A binder at this site on the DUF2147 domain-containing protein had to meet two kinds of chemistry at once. The strands and loops of the target present aliphatic and aromatic side chains interspersed with charged ones, and covering nonpolar surface risks stripping water from the charges beside it.

The target had the sequence: MKRLTTLLATATLTGLLSTTAMAASLNGTQWQSVDDKTKEKKAVIKMTESNGVVTGTIIKLNDASQAKEVCSKCEGSLKNKPIVGLPILTKLKADGSNSWSGGDLVDPESGKVYGGTVKLSEDGKTLKLTGNVKGMPFLKRSQTWTRVK

The starting design, a 72-residue minibinder, had the sequence: SKAKEALYKFIERIFEEIRKQIEEAEREREENPDDEEIVAAAEALIAALKSIAAYLFFKYFRGFFGHDPLDQ

The two are predicted to dock like this:
């Protein structure tokens, strides 16, 4: 009679732990981008989440001489906006436990807009960013960003 | 340079035309799903167009975040 209560309590604790590991969040995280060839640090990107939508914003350019540069080649509302503060990843929505897709990715040097997908590593220390030519998702390139915060 | 920017704009227009032709071939396949000749021709054309686009992309298209294949 007294030992049956102990077994039920053990099962309950196991169940509660499994529910706390269902989804990762990018909100508040910061990521270091690099040049694919030289591995030089380029920018720090801060992720924010609002209403299920993730936005990635440049908060720092590693080359301090470029701190006041604007996106002269961007179109629309981003044209001539400061690159520091520019939302280069937008419209991202979770499509798995560590994956966000359906986004836009702006390259601030060319002003080009790509389709964007983001994947967080299991250890939470790297973020794989994939950009594709809009309308031709088979034309894509990927970069890996490392966590700063 | 103006010459490099003109080349990128030309390649972008080629991508736009390839995209339109792929969409048209996909539409023809979807509208004729039981016509094996139309389906096979559409799939062959789509594969050829994707191969051309991939060649142009990896050879000429500038990478995002400043990678520029023409700055070899």

All structures and outcomes were computed rather than measured, with each replacement judged from the predicted interface.

Under F57Y, the predicted interface became neither stronger nor weaker, and the starting design was retained. In the binder's second helix, Phe57 had rested against Val133, Leu139, Lys140 and Arg141 of the target. Tyrosine kept all of these but Lys140, suggesting that its ring served much the same purpose and that the hydroxyl brought no net benefit.

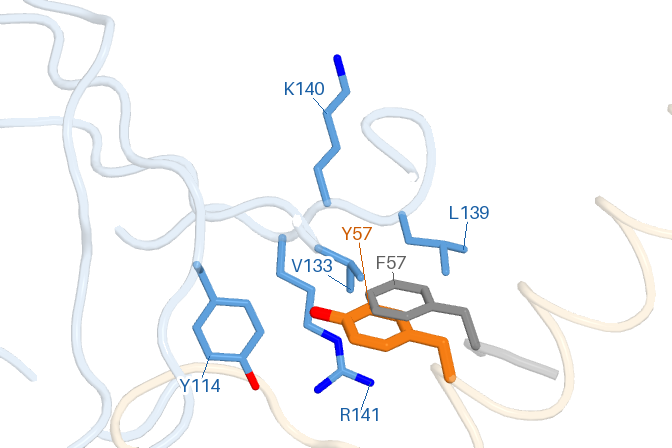
F57Y is shown with the old side chain in gray, the new one in orange, and target residues Tyr114, Val133, Leu139, Lys140 and Arg141 in blue. Dashes in these pictures mark polar contacts in a single prediction; only those that persist from model to model count as bonds in the text.

The F64M+F65Y variant, set against the starting design, was a weaker predicted binder. In the loop after the second helix, binder Phe64 had touched target residues including Leu105, Tyr114 and Leu129, while Phe65 reached Ile88, Pro108 and Trp145, among others. The variant could not be placed reliably, so the loss could not be traced to particular contacts or to either replacement.

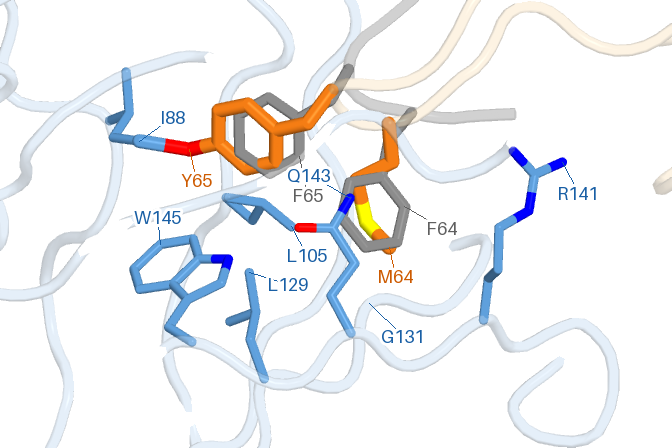
F64M+F65Y is shown with target residues including Ile88, Leu105, Leu129 and Trp145.

F64P was expected to strengthen the complex, and it gave the new best design so far. Proline covered less of the target than phenylalanine had, retaining Leu105, Tyr114, Gly131 and Arg141, but backbone hydrogen bonds appeared from binder Phe57 and Phe61 to target Arg141. Because proline restricts backbone rotation, it may have favored a loop shape suited to these bonds.

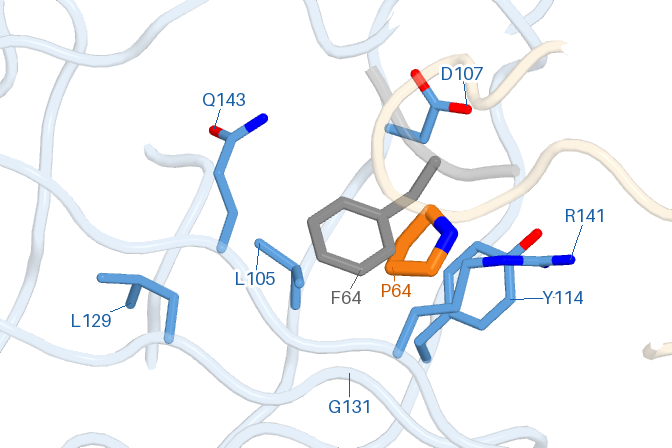
F64P is shown with target residues including Leu105, Tyr114, Gly131 and Arg141.

For I22F+F65K, the computed verdict against the Pro64 design was a large loss. Ile22, in the binder's first helix, had only grazed target Met136, whereas Phe65 had lain among target Asp36, Leu105, Leu129, Arg141, Ser142 and Gln143. No dependable arrangement emerged for the variant. A positive charge between leucines and near an arginine was a plausible cause, although the bulkier residue 22 could have contributed.

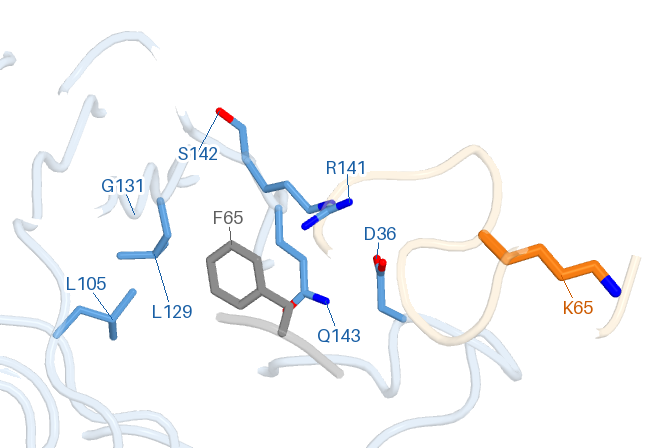
F65K is laid onto the earlier design's pose, beside target residues including Leu105, Leu129 and Arg141.

The prediction for R62W+F65M was far worse than for the best design so far. Binder loop residue Arg62 had made only marginal contact with target Arg141, so the more extensive contacts at stake were those of Phe65. The new binding geometry was uncertain. Flexible methionine may have substituted poorly for a flat ring, but its effect was not separated from that of the tryptophan.

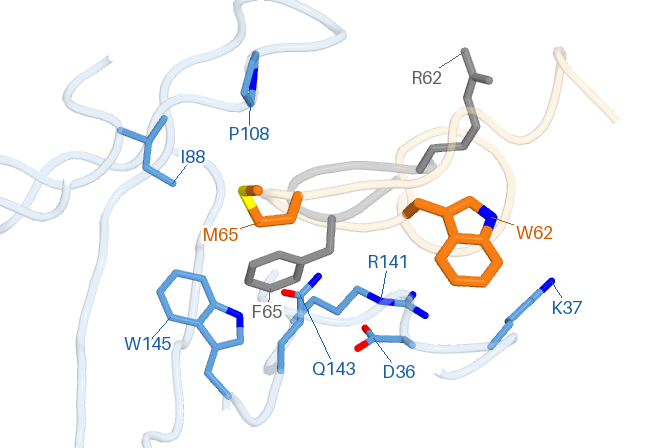
R62W+F65M is shown with target residues including Ile88, Pro108, Arg141 and Trp145.

When F57D was applied, modelled binding weakened greatly, and no reliable complex remained. This single replacement isolated the importance of binder Phe57. Aspartate removed the ring that had covered target Val133 and Leu139, and any attraction to target Lys140 or Arg141 apparently failed to repay the lost packing and the cost of dehydrating a carboxylate.

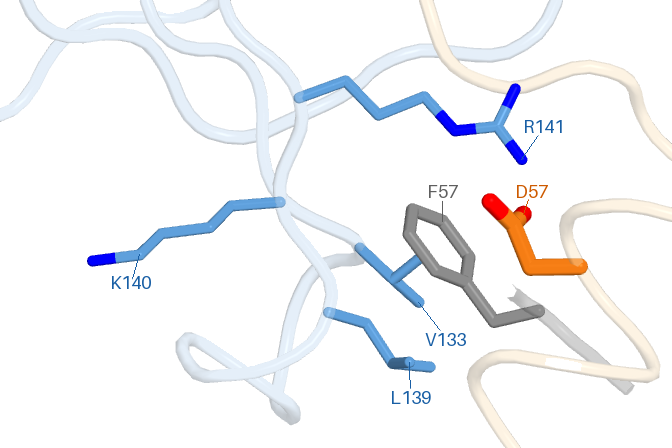
F57D is shown with target Val133, Leu139, Lys140 and Arg141.

Under P64D, the predicted interface became much weaker, and the binder's position was unresolved. Both phenylalanine and proline had offered nonpolar surface to target Leu105 and Tyr114 from this loop position. Aspartate probably suited that patch poorly, and it may also have been repelled by nearby target Asp107.

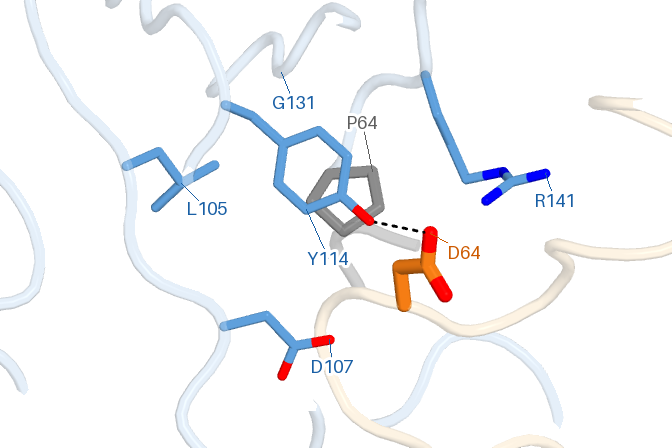
P64D is shown with target Leu105, Asp107, Tyr114, Gly131 and Arg141.

The A53L+F57L variant, set against the best design so far, was a far weaker predicted binder. Ala53, one helical turn from binder Phe57, had lightly brushed target Met136 and Leu139. Leucine might have crowded position 53 or failed to reproduce the broad aromatic face at 57, but without a trustworthy structure these explanations could not be distinguished.

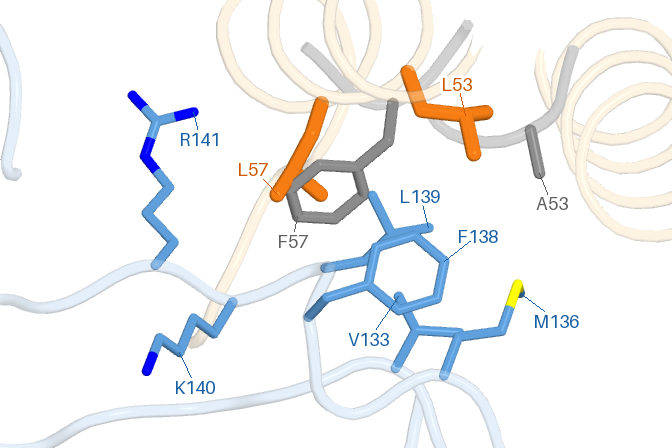
A53L+F57L is shown with target residues including Val133, Met136, Phe138 and Leu139.

H67S+P69D was expected to weaken the complex. In the binder's loop, His67 had hydrogen-bonded to target Asp36 and leaned on Arg141, while Pro69 had no consistent partner. Ser67 bonded to target Asp35 instead, and Asp69 scarcely reached target Lys37. Backbone hydrogen bonds from binder Phe57 and Gly63 to Arg141 disappeared, and binder Arg62 approached that similarly charged residue. Together these changes may have outweighed the new contacts.

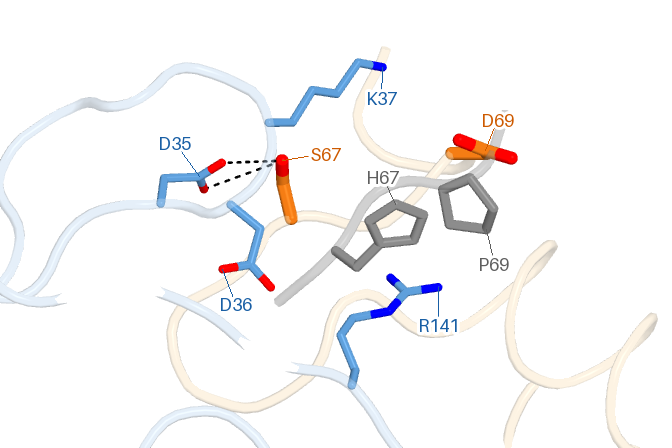
H67S+P69D is shown with target Asp35, Asp36, Lys37 and Arg141.

For G63S, the computed verdict was a loss. Binder loop residue Gly63 had formed a backbone hydrogen bond to target Arg141; serine instead lay against that arginine and bonded to target Asp36. Other contacts formed, including a salt bridge from binder Arg62 to target Asp107, but Pro64 lost its packing against target Gly131 and Arg141. Glycine may have allowed a backbone conformation that seated the neighboring proline better.

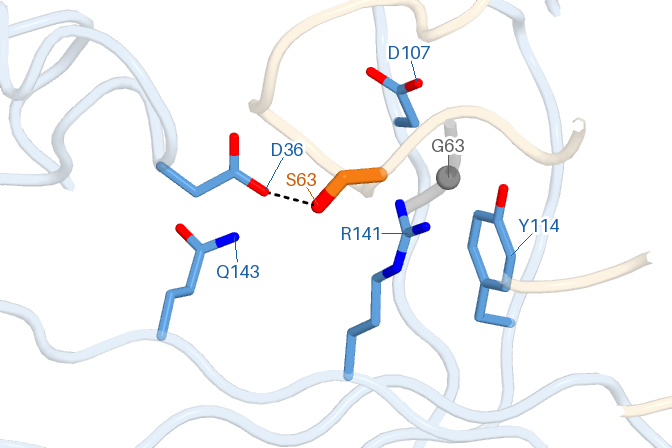
G63S is shown with target Asp36, Asp107, Tyr114, Arg141 and Gln143.

F65Q+D68Q was judged far worse in the prediction, which gave no settled placement. The pair removed from the binder's loop both the ring that met target Leu105 and Leu129 and the charge with which Asp68 paired with target Lys37. Neutral, polar glutamine could reproduce neither feature, so either replacement may have mattered.

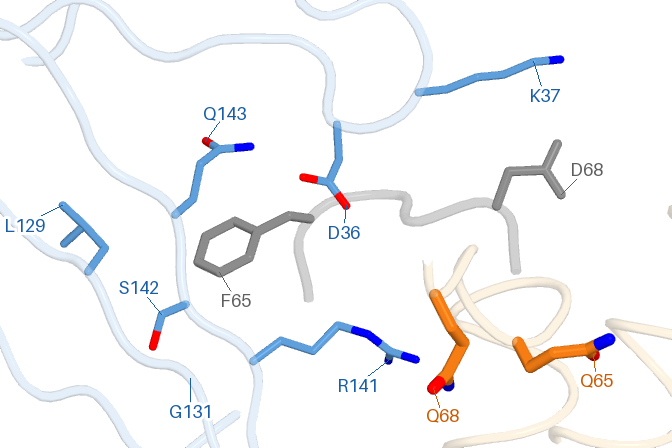
F65Q+D68Q is laid onto the earlier design's pose, beside target residues including Lys37, Leu129 and Arg141.

When F57V was applied, predicted binding fell sharply, and the complex could not be modelled with confidence. Valine preserved hydrophobicity at this position in the second helix, but was probably too short to span target Val133, Leu139, Lys140 and Arg141. Given the tolerance of tyrosine, this suggested a need for the size and shape of an aromatic ring.

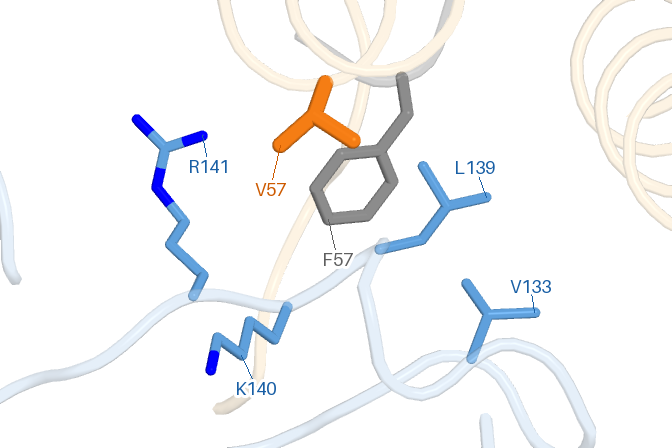
F57V is shown with target Val133, Leu139, Lys140 and Arg141.

Under F57T+F61Y, the modelled interface became much weaker and lost any well-defined geometry. Binder loop residue Phe61 had contacted target Lys112 and Tyr114, and tyrosine at least conserved its ring. Threonine resembles valine in shape, making position 57 the likelier source of the loss, although this pair did not establish it.

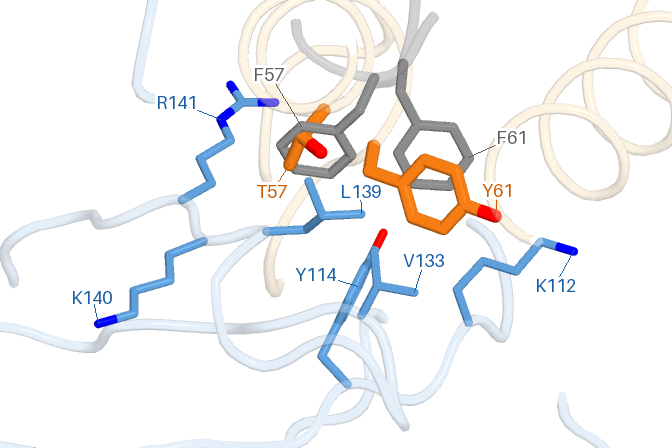
F57T+F61Y is shown with target residues including Lys112, Tyr114, Val133 and Leu139.

The K50F+F65D variant, compared with the best design so far, was a far weaker predicted binder. Lys50, in the binder's second helix, had lain against target Phe138. The new contacts could not be assigned, but a carboxylate at position 65 would plausibly be ill suited to target Leu105 and Leu129. The share due to K50F remained unknown.

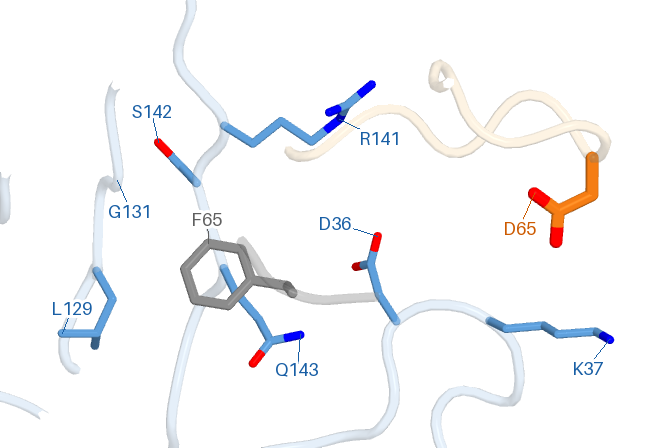
F65D is laid onto the earlier design's pose, beside target residues including Asp36, Leu129 and Arg141.

F15L+R62P was expected to strengthen the complex greatly, and both replacements were carried forward with Pro64. In the binder's first helix, Phe15 had touched target Val133, Met136 and Leu139, of which leucine kept only Leu139. Where Arg62 had hardly engaged the target, Pro62 met target Ser110 and Lys112 and made a backbone hydrogen bond to Tyr114. Binder Gly66 and His67 also gained hydrogen bonds to target Asp107 and Arg141, respectively. A stiffer loop with less positive charge near Arg141 could explain the gain, though neither replacement was tested alone.

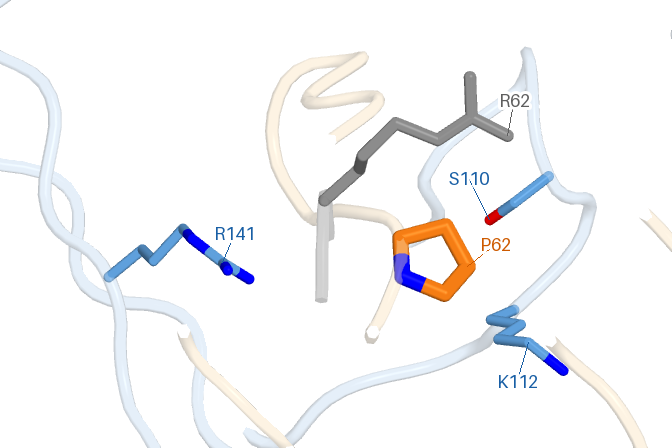
R62P is shown with target Ser110, Lys112 and Arg141.

For F58Y+F61L, the computed verdict against that improved design was a gain, and both replacements were kept. Phe58, in the binder's second helix, had only skirted target Lys140 and Arg141. Tyrosine settled against Lys140 and hydrogen-bonded to the target backbone at Phe138 and Lys140. Binder Leu61 kept the backbone bond to Arg141 but gave up packing against target Lys112, Tyr114 and Val133, while Pro62 lost its contacts with Ser110 and Lys112, and Gly66 its bond to Asp107. The new hydroxyl may have more than compensated, although the gain belonged to the pair.

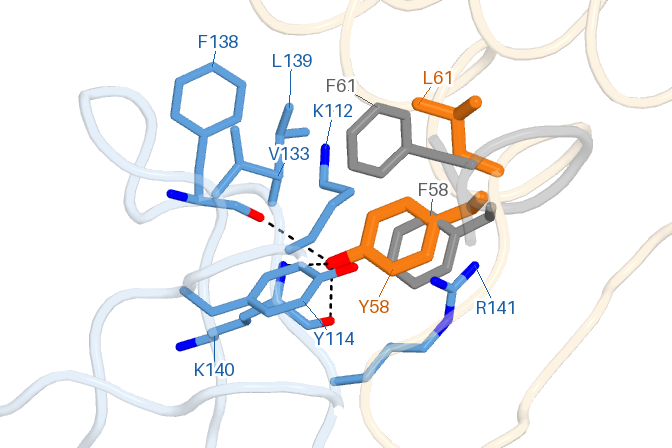
F58Y+F61L is shown with target residues including Tyr114, Phe138, Lys140 and Arg141.

The best design overall carried F15L+F58Y+F61L+R62P+F64P. Its interface was confidently modelled, and its predicted binding ranked far above that of the start.

Its sequence was: SKAKEALYKFIERILEEIRKQIEEAEREREENPDDEEIVAAAEALIAALKSIAAYLFYKYLPGPFGHDPLDQ

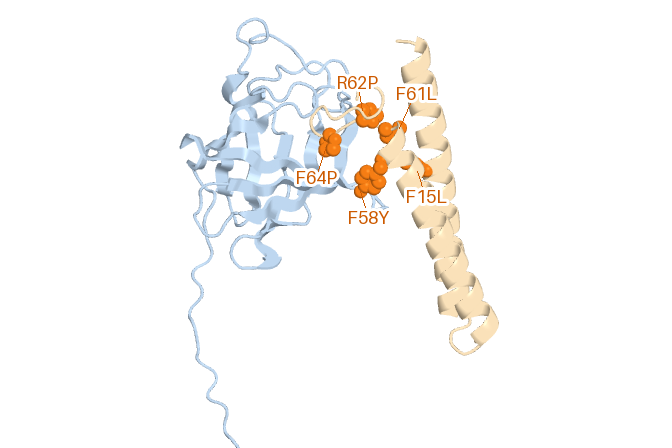
The whole final complex is shown with the target in pale blue, the binder in pale orange, and side chains that differ from the start as orange spheres.

The predictions favored an interface carried by the binder's second helix and the following loop. Position 57 called for an aromatic ring, phenylalanine or tyrosine, over target Val133 and Leu139. Phenylalanine was preferred at 65, beside target Leu105 and Leu129, although every replacement there came with a second change. The favored loop had proline at 64 and glycine at 63, with backbone hydrogen bonds from binder positions 57, 61 and 63 converging on target Arg141. Proline at 62 was favored together with leucine at 15, and a tyrosine at 58 that reached the target backbone together with leucine at 61. Around this core, binder Glu12 and Asp71 formed salt bridges with target Lys112 and Lys37, respectively. The predictions argued against small or charged side chains at 57, aspartate at 64, polar or charged substitutes at 65, and loop changes that gained new hydrogen bonds while disturbing the existing ones to Arg141.